# Antibody Fv substitutions against ribosomal protein bS18

The target is small ribosomal subunit protein bS18 from a Candidatus Levybacteria bacterium.

Target sequence: MKKKQFKRPARKISVPKECYFCKEEKEPWYSDVASLQKFVTDRGKIVGRLRNGLCARHQRRLTFAIKHARIIALMPYTQRD

Starting Fv, numbered sequentially along each chain: VH: EVQLVESGGGLVQPKGSLKLSCAASGFKFSSNFMNWVRQAPGKGLEWVARIESKSNNYVTYYADSVKDRFTISRDDSQSMLYLQMNNLKTEDTAMYYCVRQPFDYWGQGTSVTVSS VL: DIQMTQSPASLSASVGETVTITCRASGNIYELLAWFQQKQGKSPQLLVYNAFMDVDGVPSRFSGSGSGTQYSLKINSLQPEDFGSYYCQHRGLLSDTFGGGTKLEIK

Folding the sequences together gives this model.
Amino acid sequence: MKKKQFKRPARKISVPKECYFCKEEKEPWYSDVASLQKFVTDRGKIVGRLRNGLCARHQRRLTFAIKHARIIALMPYTQRD
Amino acid sequence: EVQLVESGGGLVQPKGSLKLSCAASGFKFSSNFMNWVRQAPGKGLEWVARIESKSNNYVTYYADSVKDRFTISRDDSQSMLYLQMNNLKTEDTAMYYCVRQPFDYWGQGTSVTVSS
Amino acid sequence: DIQMTQSPASLSASVGETVTITCRASGNIYELLAWFQQKQGKSPQLLVYNAFMDVDGVPSRFSGSGSGTQYSLKINSLQPEDFGSYYCQHRGLLSDTFGGGTKLEIK
């Protein structure tokens, strides 16, 4: 009798189908903290492109916006483990 | 197509009041910060006021030259931006522009003249 | 409050020349600076934001640079449509400040 191998169900990756900033018809902006904080983790890391659904253009602009928000103390820096 | 159309400019006497309007279309108005910028005849640009989006609690900011006299406001259900101007002075004479953050789209302006 | 000093106030140049316009901030503005073009009788148009970032539809002959308190707009190989006024802008949290402007005229 063949040994049954129980596989965990593959985790479904829920990636937004549309870029948030394209959908909202706006650009990432350093003082728009409500929008920027959607794309950082509880430890302050920027959510990666594969999970955030942003287009490449808006991903680059988001990164600069978060950098500026951190510089002027609107958002925290990444905490290390 | 993004459009910003200002109205409500005109001639007004010193110490008078005027309310400017800006009709926005072609984008999600409620998600965007909005600004007023003015330009006196033959002069440079001067930022006047900003109002943040609903998700940022509609926080407002003013240039020192207009603080306590001007009030920026918005009506997201009608996609309208407003500037209430009180106690007007001759130095408030300018073209007033409605501008979307990050200043990528500007209206054509409405002219305000403050003269006795 | 940050003050912006833009220079020169006016500039004459010929088609095909390269020109540079500068802005100095009274304190560090962390590349939160934009450049605008305004043609006579028209609304301003955004050329560069965050000191060096490209804007869709703006010709590549416009480029921004700088850091800290010193920023520049370079216009390579001037075209007839480039003559007009240019403004820098510090994009502050509590307020925005425009430079005094540079009028670029045909020689």

All structures and binding effects here are computational predictions, not experimental measurements.

## Step 1: H:F27L and H:S53D

Engineered into the starting design, H:F27L and H:S53D are predicted to tighten binding. (H: and L: mark the binder's heavy and light chains; unprefixed residues are the target's.)

In CDR-H2, H:Ser53 only grazes Asp32, whereas aspartate forms a salt bridge with Lys26, plausibly outweighing repulsion from Asp32. In CDR-H1, H:Leu27 brushes Glu25 as the phenylalanine did, while neighbouring H:Lys28 gains packing against that glutamate. This variant becomes the baseline.

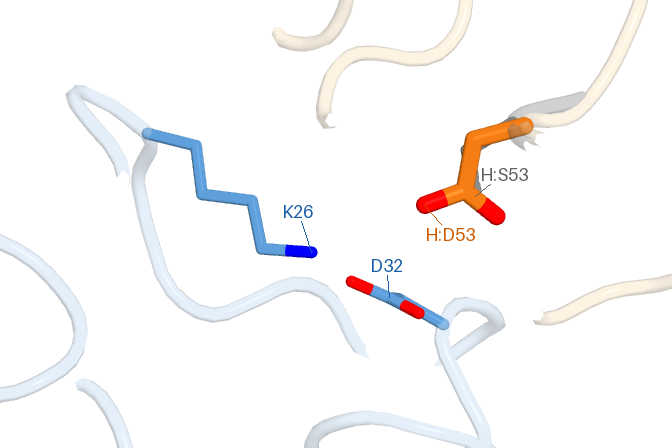
H:S53D beside Lys26 and Asp32, with the old side chain gray, the new one orange and target residues blue. In every panel, a dashed line is a polar contact in that particular model; the description keeps to bonds found in a majority of the models.

## Step 2: L:R91S and L:L93S

The CDR-L3 substitutions L:R91S and L:L93S leave predicted binding about as it is. L:Ser91 keeps the arginine's packing on Trp29 and backbone hydrogen bond to Tyr30. L:Ser93 gives up the leucine's contacts with Ile72 and Leu74, and the backbone bonds from L:92 and L:93 to Tyr30 disappear. The contacts do not explain why these losses cost so little. The baseline stays.

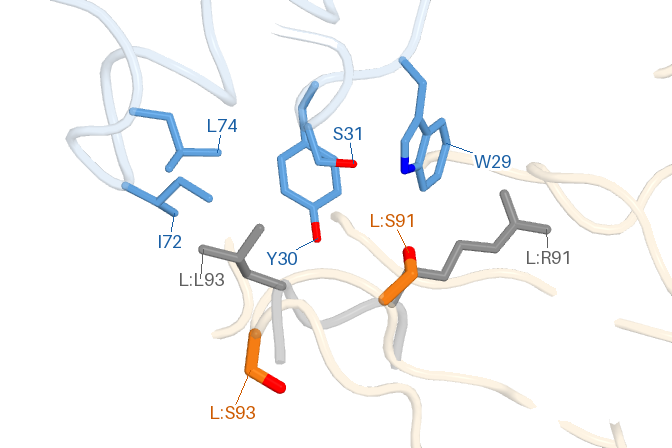
L:R91S and L:L93S with Trp29, Tyr30, Ser31, Ile72 and Leu74.

## Step 3: H:S31R and L:L32R

The H:S31R, L:L32R variant is predicted to engage the target far less strongly than the baseline, and is dropped. H:Ser31 in CDR-H1 had hydrogen-bonded to Glu24 and Lys26, and L:Leu32 in CDR-L1 had nestled against Tyr30 and His68. Long, charged arginines may fit poorly at either site, but the variant cannot be placed reliably, so its contacts are unknown.

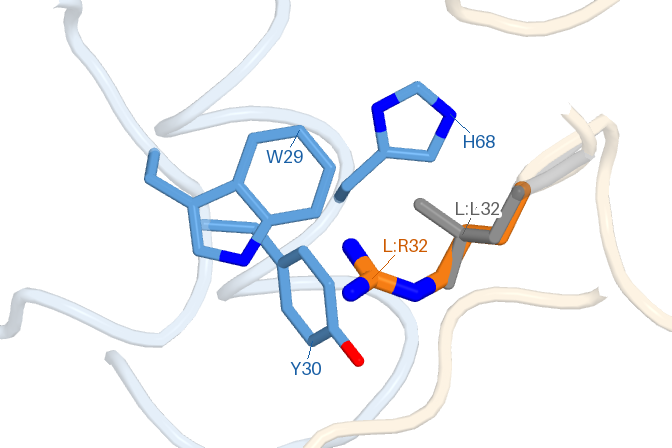
L:L32R laid onto the earlier design's pose, near Trp29, Tyr30 and His68.

## Step 4: H:F33N and L:D54Y

Introduced into the baseline, H:F33N and L:D54Y loosen predicted binding. The H:Phe33 ring in CDR-H1 lies against the target's Ser31 and Asp32, and L:Asp54 in CDR-L2 makes a backbone hydrogen bond to Arg61. Neither replacement holds a lasting contact, and H:Asn56 loses its bond to the Ala34 backbone. Either substitution could be responsible, and neither is kept.

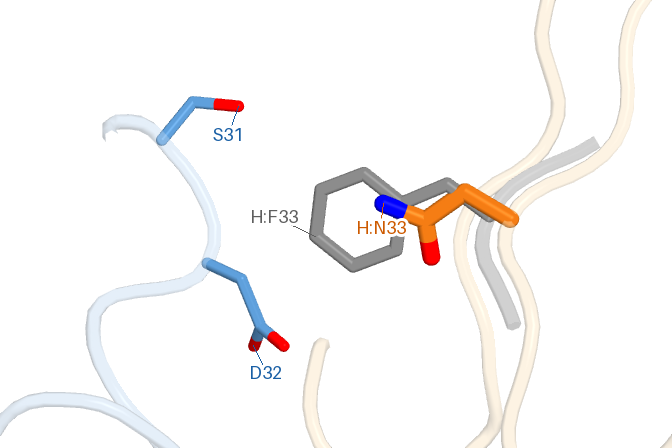
H:F33N next to the target's Ser31 and Asp32.

## Step 5: H:L27F and L:E31N

The reversion H:L27F, together with L:E31N in CDR-L1, is expected to weaken binding. Both positions are peripheral before and after, H:27 skimming Glu25 and L:31 skimming His68. These contacts offer no explanation, though loop shape or the lost negative charge could matter. The baseline is unchanged.

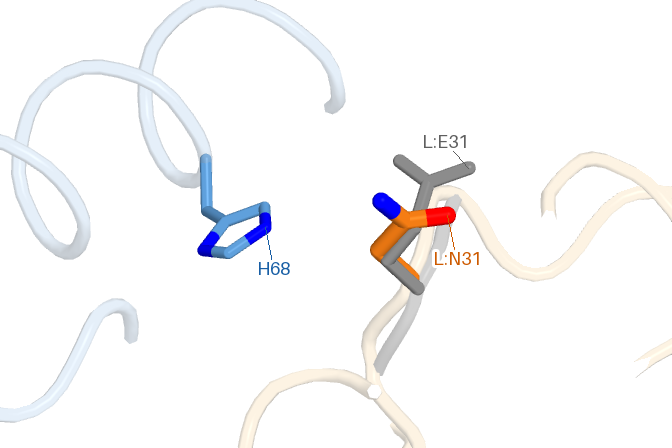
L:E31N near His68.

## Step 6: H:D53G and L:D54T

With H:D53G and L:D54T, the modelled binder holds the target less strongly than the baseline. Glycine forfeits the Lys26 salt bridge, and threonine loses the backbone bond to Arg61. Nearby, H:Phe33 slips off Ser31 and H:Asn56 lets go of Ala34. Removing two carboxylates that face basic residues is a likely cause. Both aspartates stay.

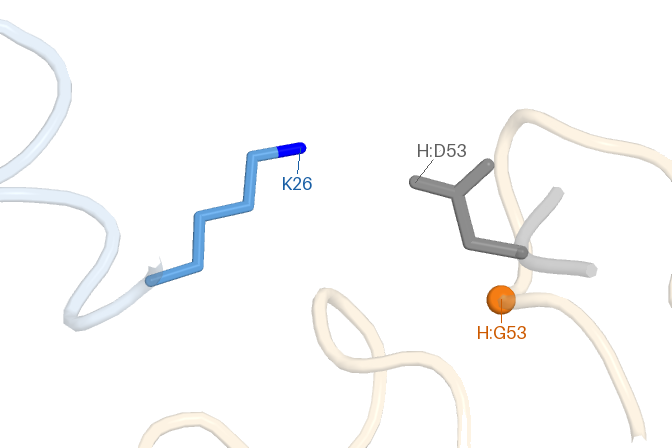
H:D53G and Lys26.

## Step 7: H:F33Q and L:N50G

Built into the baseline, H:F33Q and L:N50G are predicted to loosen binding. Glutamine still packs against Asp32 but misses Ser31, which the broad ring also covered. In CDR-L2, L:Asn50 lightly touches Trp29, Phe64 and His68; glycine retains only a trace of contact with Phe64. New packing between H:Asn32 and Lys26 apparently cannot compensate, and the pair is discarded.

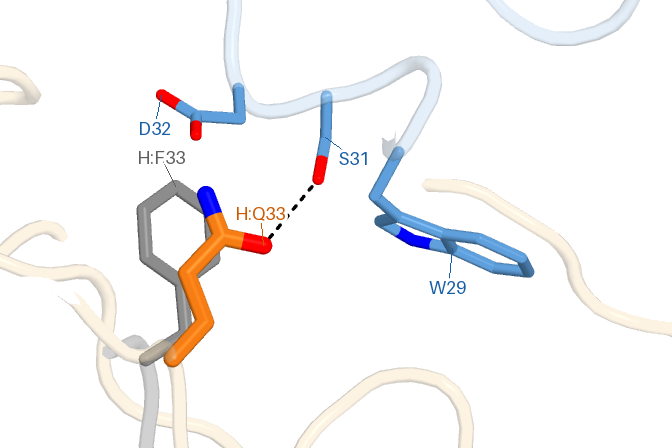
H:F33Q with Trp29, Ser31 and Asp32.

## Step 8: H:N56D and L:D56S

H:N56D in CDR-H2 and L:D56S in CDR-L2 weaken computed binding. The H:Asn56 amide can donate hydrogen bonds, and the residue bonds to Asp32 and the Ala34 backbone. Aspartate loses both bonds and presses a negative charge against Asp32. Meanwhile, L:Ser56 abandons the salt bridge to Arg57. Both changes look electrostatically unfavourable, and the baseline stands.

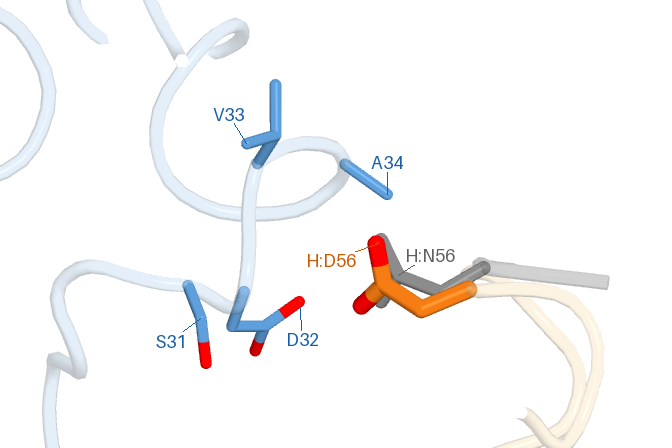
H:N56D beside Ser31, Asp32, Val33 and Ala34.

## Step 9: H:S31E and H:N32K

The CDR-H1 variant carrying H:S31E and H:N32K is predicted to bind less strongly than the baseline. H:Glu31 keeps the backbone bond to Lys26 but trades the serine's hydrogen bond with Glu24 for a like-charge approach. H:Lys32 rests against Lys26 instead of bonding to the Glu25 backbone. H:Lys28 and H:Arg100 also lose their hold on Glu25, suggesting a wider disturbance. Neither substitution is retained.

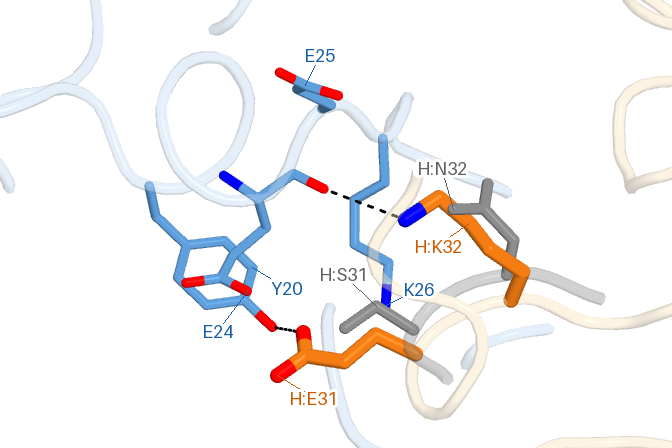
H:S31E and H:N32K with Tyr20, Glu24, Glu25 and Lys26.

## Step 10: H:P102I and L:Y30N

Added to the baseline, H:P102I and L:Y30N tighten predicted binding. In CDR-H3, isoleucine packs against Glu27 and Trp29 as proline did. In CDR-L1, asparagine preserves the tyrosine's backbone bond to His68 and its packing on Ile71. The new contact is next door to the isoleucine, where H:Gln101 bonds to the Glu27 backbone. Replacing proline may let that loop settle, though the two effects cannot be separated. Both enter the baseline.

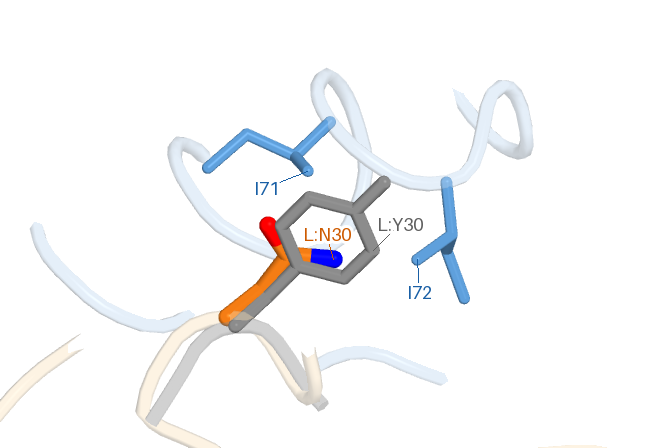
L:Y30N near Ile71 and Ile72.

## Step 11: H:S31D and H:F33H

The CDR-H1 pair H:S31D and H:F33H greatly weakens predicted binding. Like glutamate before it, H:Asp31 sets an acid beside Glu24 and loses the hydrogen bond to it. Histidine, though aromatic, packs on Asp32 alone and leaves Ser31 uncovered. H:Lys28 sheds contacts with Glu24 and Glu25, and a new salt bridge from L:Asp56 to Arg61 does not appear to make up the loss. The baseline is retained.

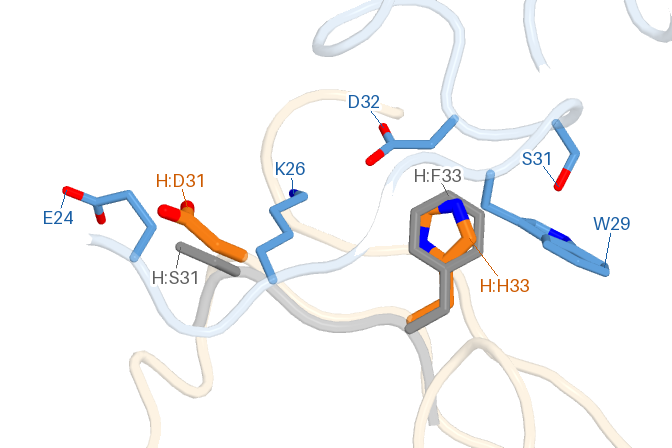
H:S31D and H:F33H among Glu24, Lys26, Trp29, Ser31 and Asp32.

## Step 12: H:K28W and L:L32N

The H:K28W, L:L32N variant is computed to engage the target much less strongly than the baseline. H:Lys28 forms a salt bridge with Glu24, bonds to Glu25 through the backbone and packs against both; tryptophan merely leans on Glu24. L:Asn32 keeps the leucine's packing on Tyr30 and His68 and adds a hydrogen bond to His68. However, L:Asn50 loses its packing on His68, L:Glu31 loses a salt bridge with Lys67, and H:Asp104 ends up near the like-charged Glu27. Losing the lysine is a plausible but unisolated cause. Neither change carries forward.

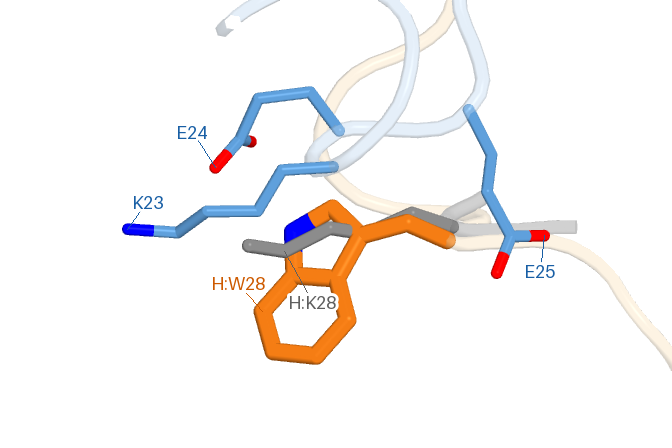
H:K28W beside Lys23, Glu24 and Glu25.

## Step 13: H:S55R and H:N56D

Placed in the baseline's CDR-H2, H:S55R and H:N56D are predicted to loosen binding. H:Ser55 has only glancing contact with Ala34; arginine reaches Tyr20 for a hydrogen bond but approaches the positive Lys26 and Lys38. H:Asp56 keeps the Ala34 bond this time, yet again confronts Asp32. Repulsion probably outweighs the gains, which include a salt bridge from L:Asp54 to Arg60. The pair is set aside.

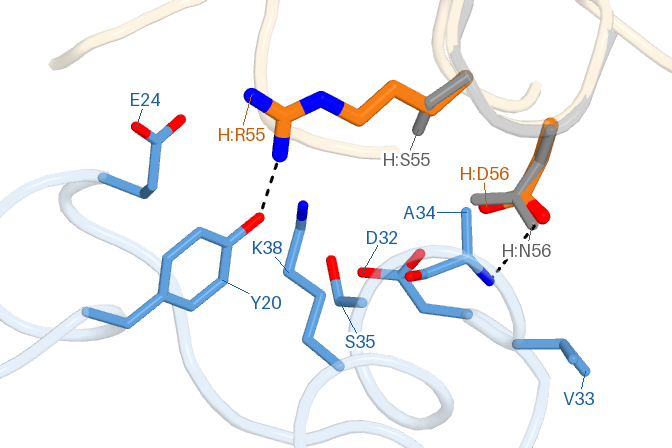
H:S55R and H:N56D with Tyr20, Glu24, Asp32, Val33, Ala34, Ser35 and Lys38.

## Step 14: H:L27M and L:R91N

H:L27M in CDR-H1 and L:R91N in CDR-L3 strengthen predicted binding. Methionine remains at the fringe of Glu25. Asparagine, like arginine and serine, packs on Trp29 and bonds through its backbone to Tyr30, so those contacts seem not to need a long, charged side chain. Elsewhere, H:Ser31 gains a bond to the Glu24 backbone, while framework L:Tyr49 stops packing on Arg61. These shifts do not clearly explain the improvement. The variant becomes the baseline.

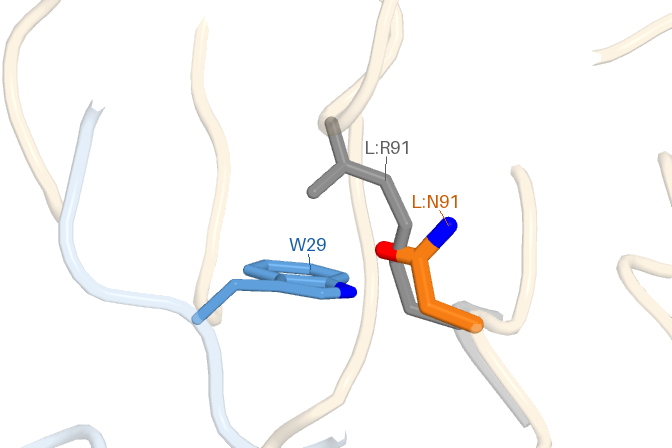
L:R91N against Trp29.

## Step 15: H:F33V and L:D54N

The H:F33V, L:D54N variant is expected to bind less strongly than the baseline. Valine, hydrophobic but short, has no stable contact with Ser31 or Asp32. In this baseline, L:Asp54 forms salt bridges with Arg57 and Arg60 besides its backbone bond to Arg61; neutral asparagine only grazes Arg61, suggesting that the charge matters. H:Ser31 and H:Asn56 also lose contacts, although L:Tyr49 returns to Arg61. Neither substitution is adopted.

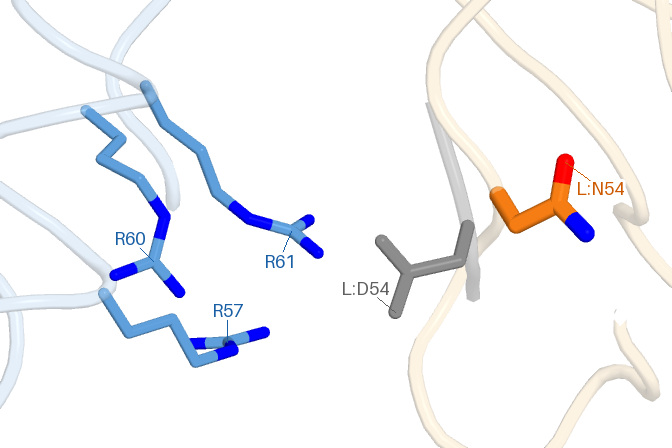
L:D54N facing Arg57, Arg60 and Arg61.

## The final design

The best design comes from step 14 and carries H:F27M, H:S53D, H:P102I, L:Y30N and L:R91N. Its predicted binding is far stronger than the starting design's, and its interface is modelled with confidence.

Final sequence: VH: EVQLVESGGGLVQPKGSLKLSCAASGMKFSSNFMNWVRQAPGKGLEWVARIEDKSNNYVTYYADSVKDRFTISRDDSQSMLYLQMNNLKTEDTAMYYCVRQIFDYWGQGTSVTVSS VL: DIQMTQSPASLSASVGETVTITCRASGNINELLAWFQQKQGKSPQLLVYNAFMDVDGVPSRFSGSGSGTQYSLKINSLQPEDFGSYYCQHNGLLSDTFGGGTKLEIK

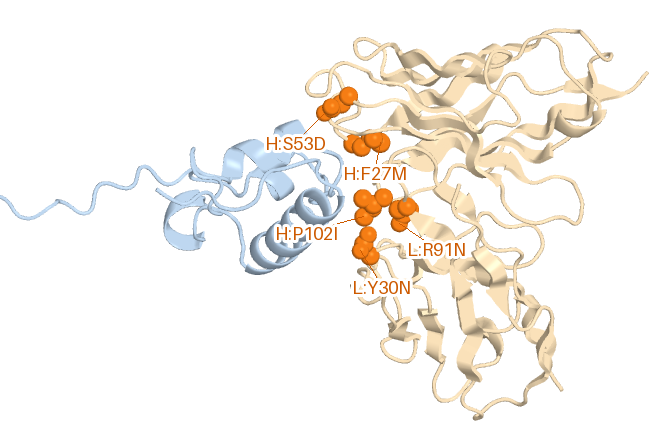
The final complex, with the target pale blue, the binder pale orange and side chains that differ from the start as orange spheres.

## What this target wants from a binder

Because the substitutions came in pairs, individual preferences are inferences. Along the target's Glu24–Ala34 stretch, the predictions favour lysine at H:28 beside the glutamates, a small hydroxyl at H:31, phenylalanine at H:33 over Ser31 and Asp32, aspartate at H:53 for Lys26, and a neutral amide at H:56. Trp29 is covered by H:Gln101, H:Ile102, L:Tyr49 and L:Asn91, while the CDR-L3 backbone holds Tyr30.

On the Arg57–Ile72 helix, they favour aspartates at L:54 and L:56 facing the arginines. The best model also places hydrophobic L:Phe52 and L:Met53 against Phe64, L:Leu32 against Tyr30 and His68, and L:Asn30 against Ile71. Positions H:27, H:102, L:30 and L:91 appear to leave room for change.

The predictions argue against acids at H:31 or H:56, basic residues at H:32 or H:55 near the target's lysines, arginines at H:31 and L:32 together, smaller or more polar replacements for H:Phe33, and removing the charges at H:28, H:53, L:54 or L:56.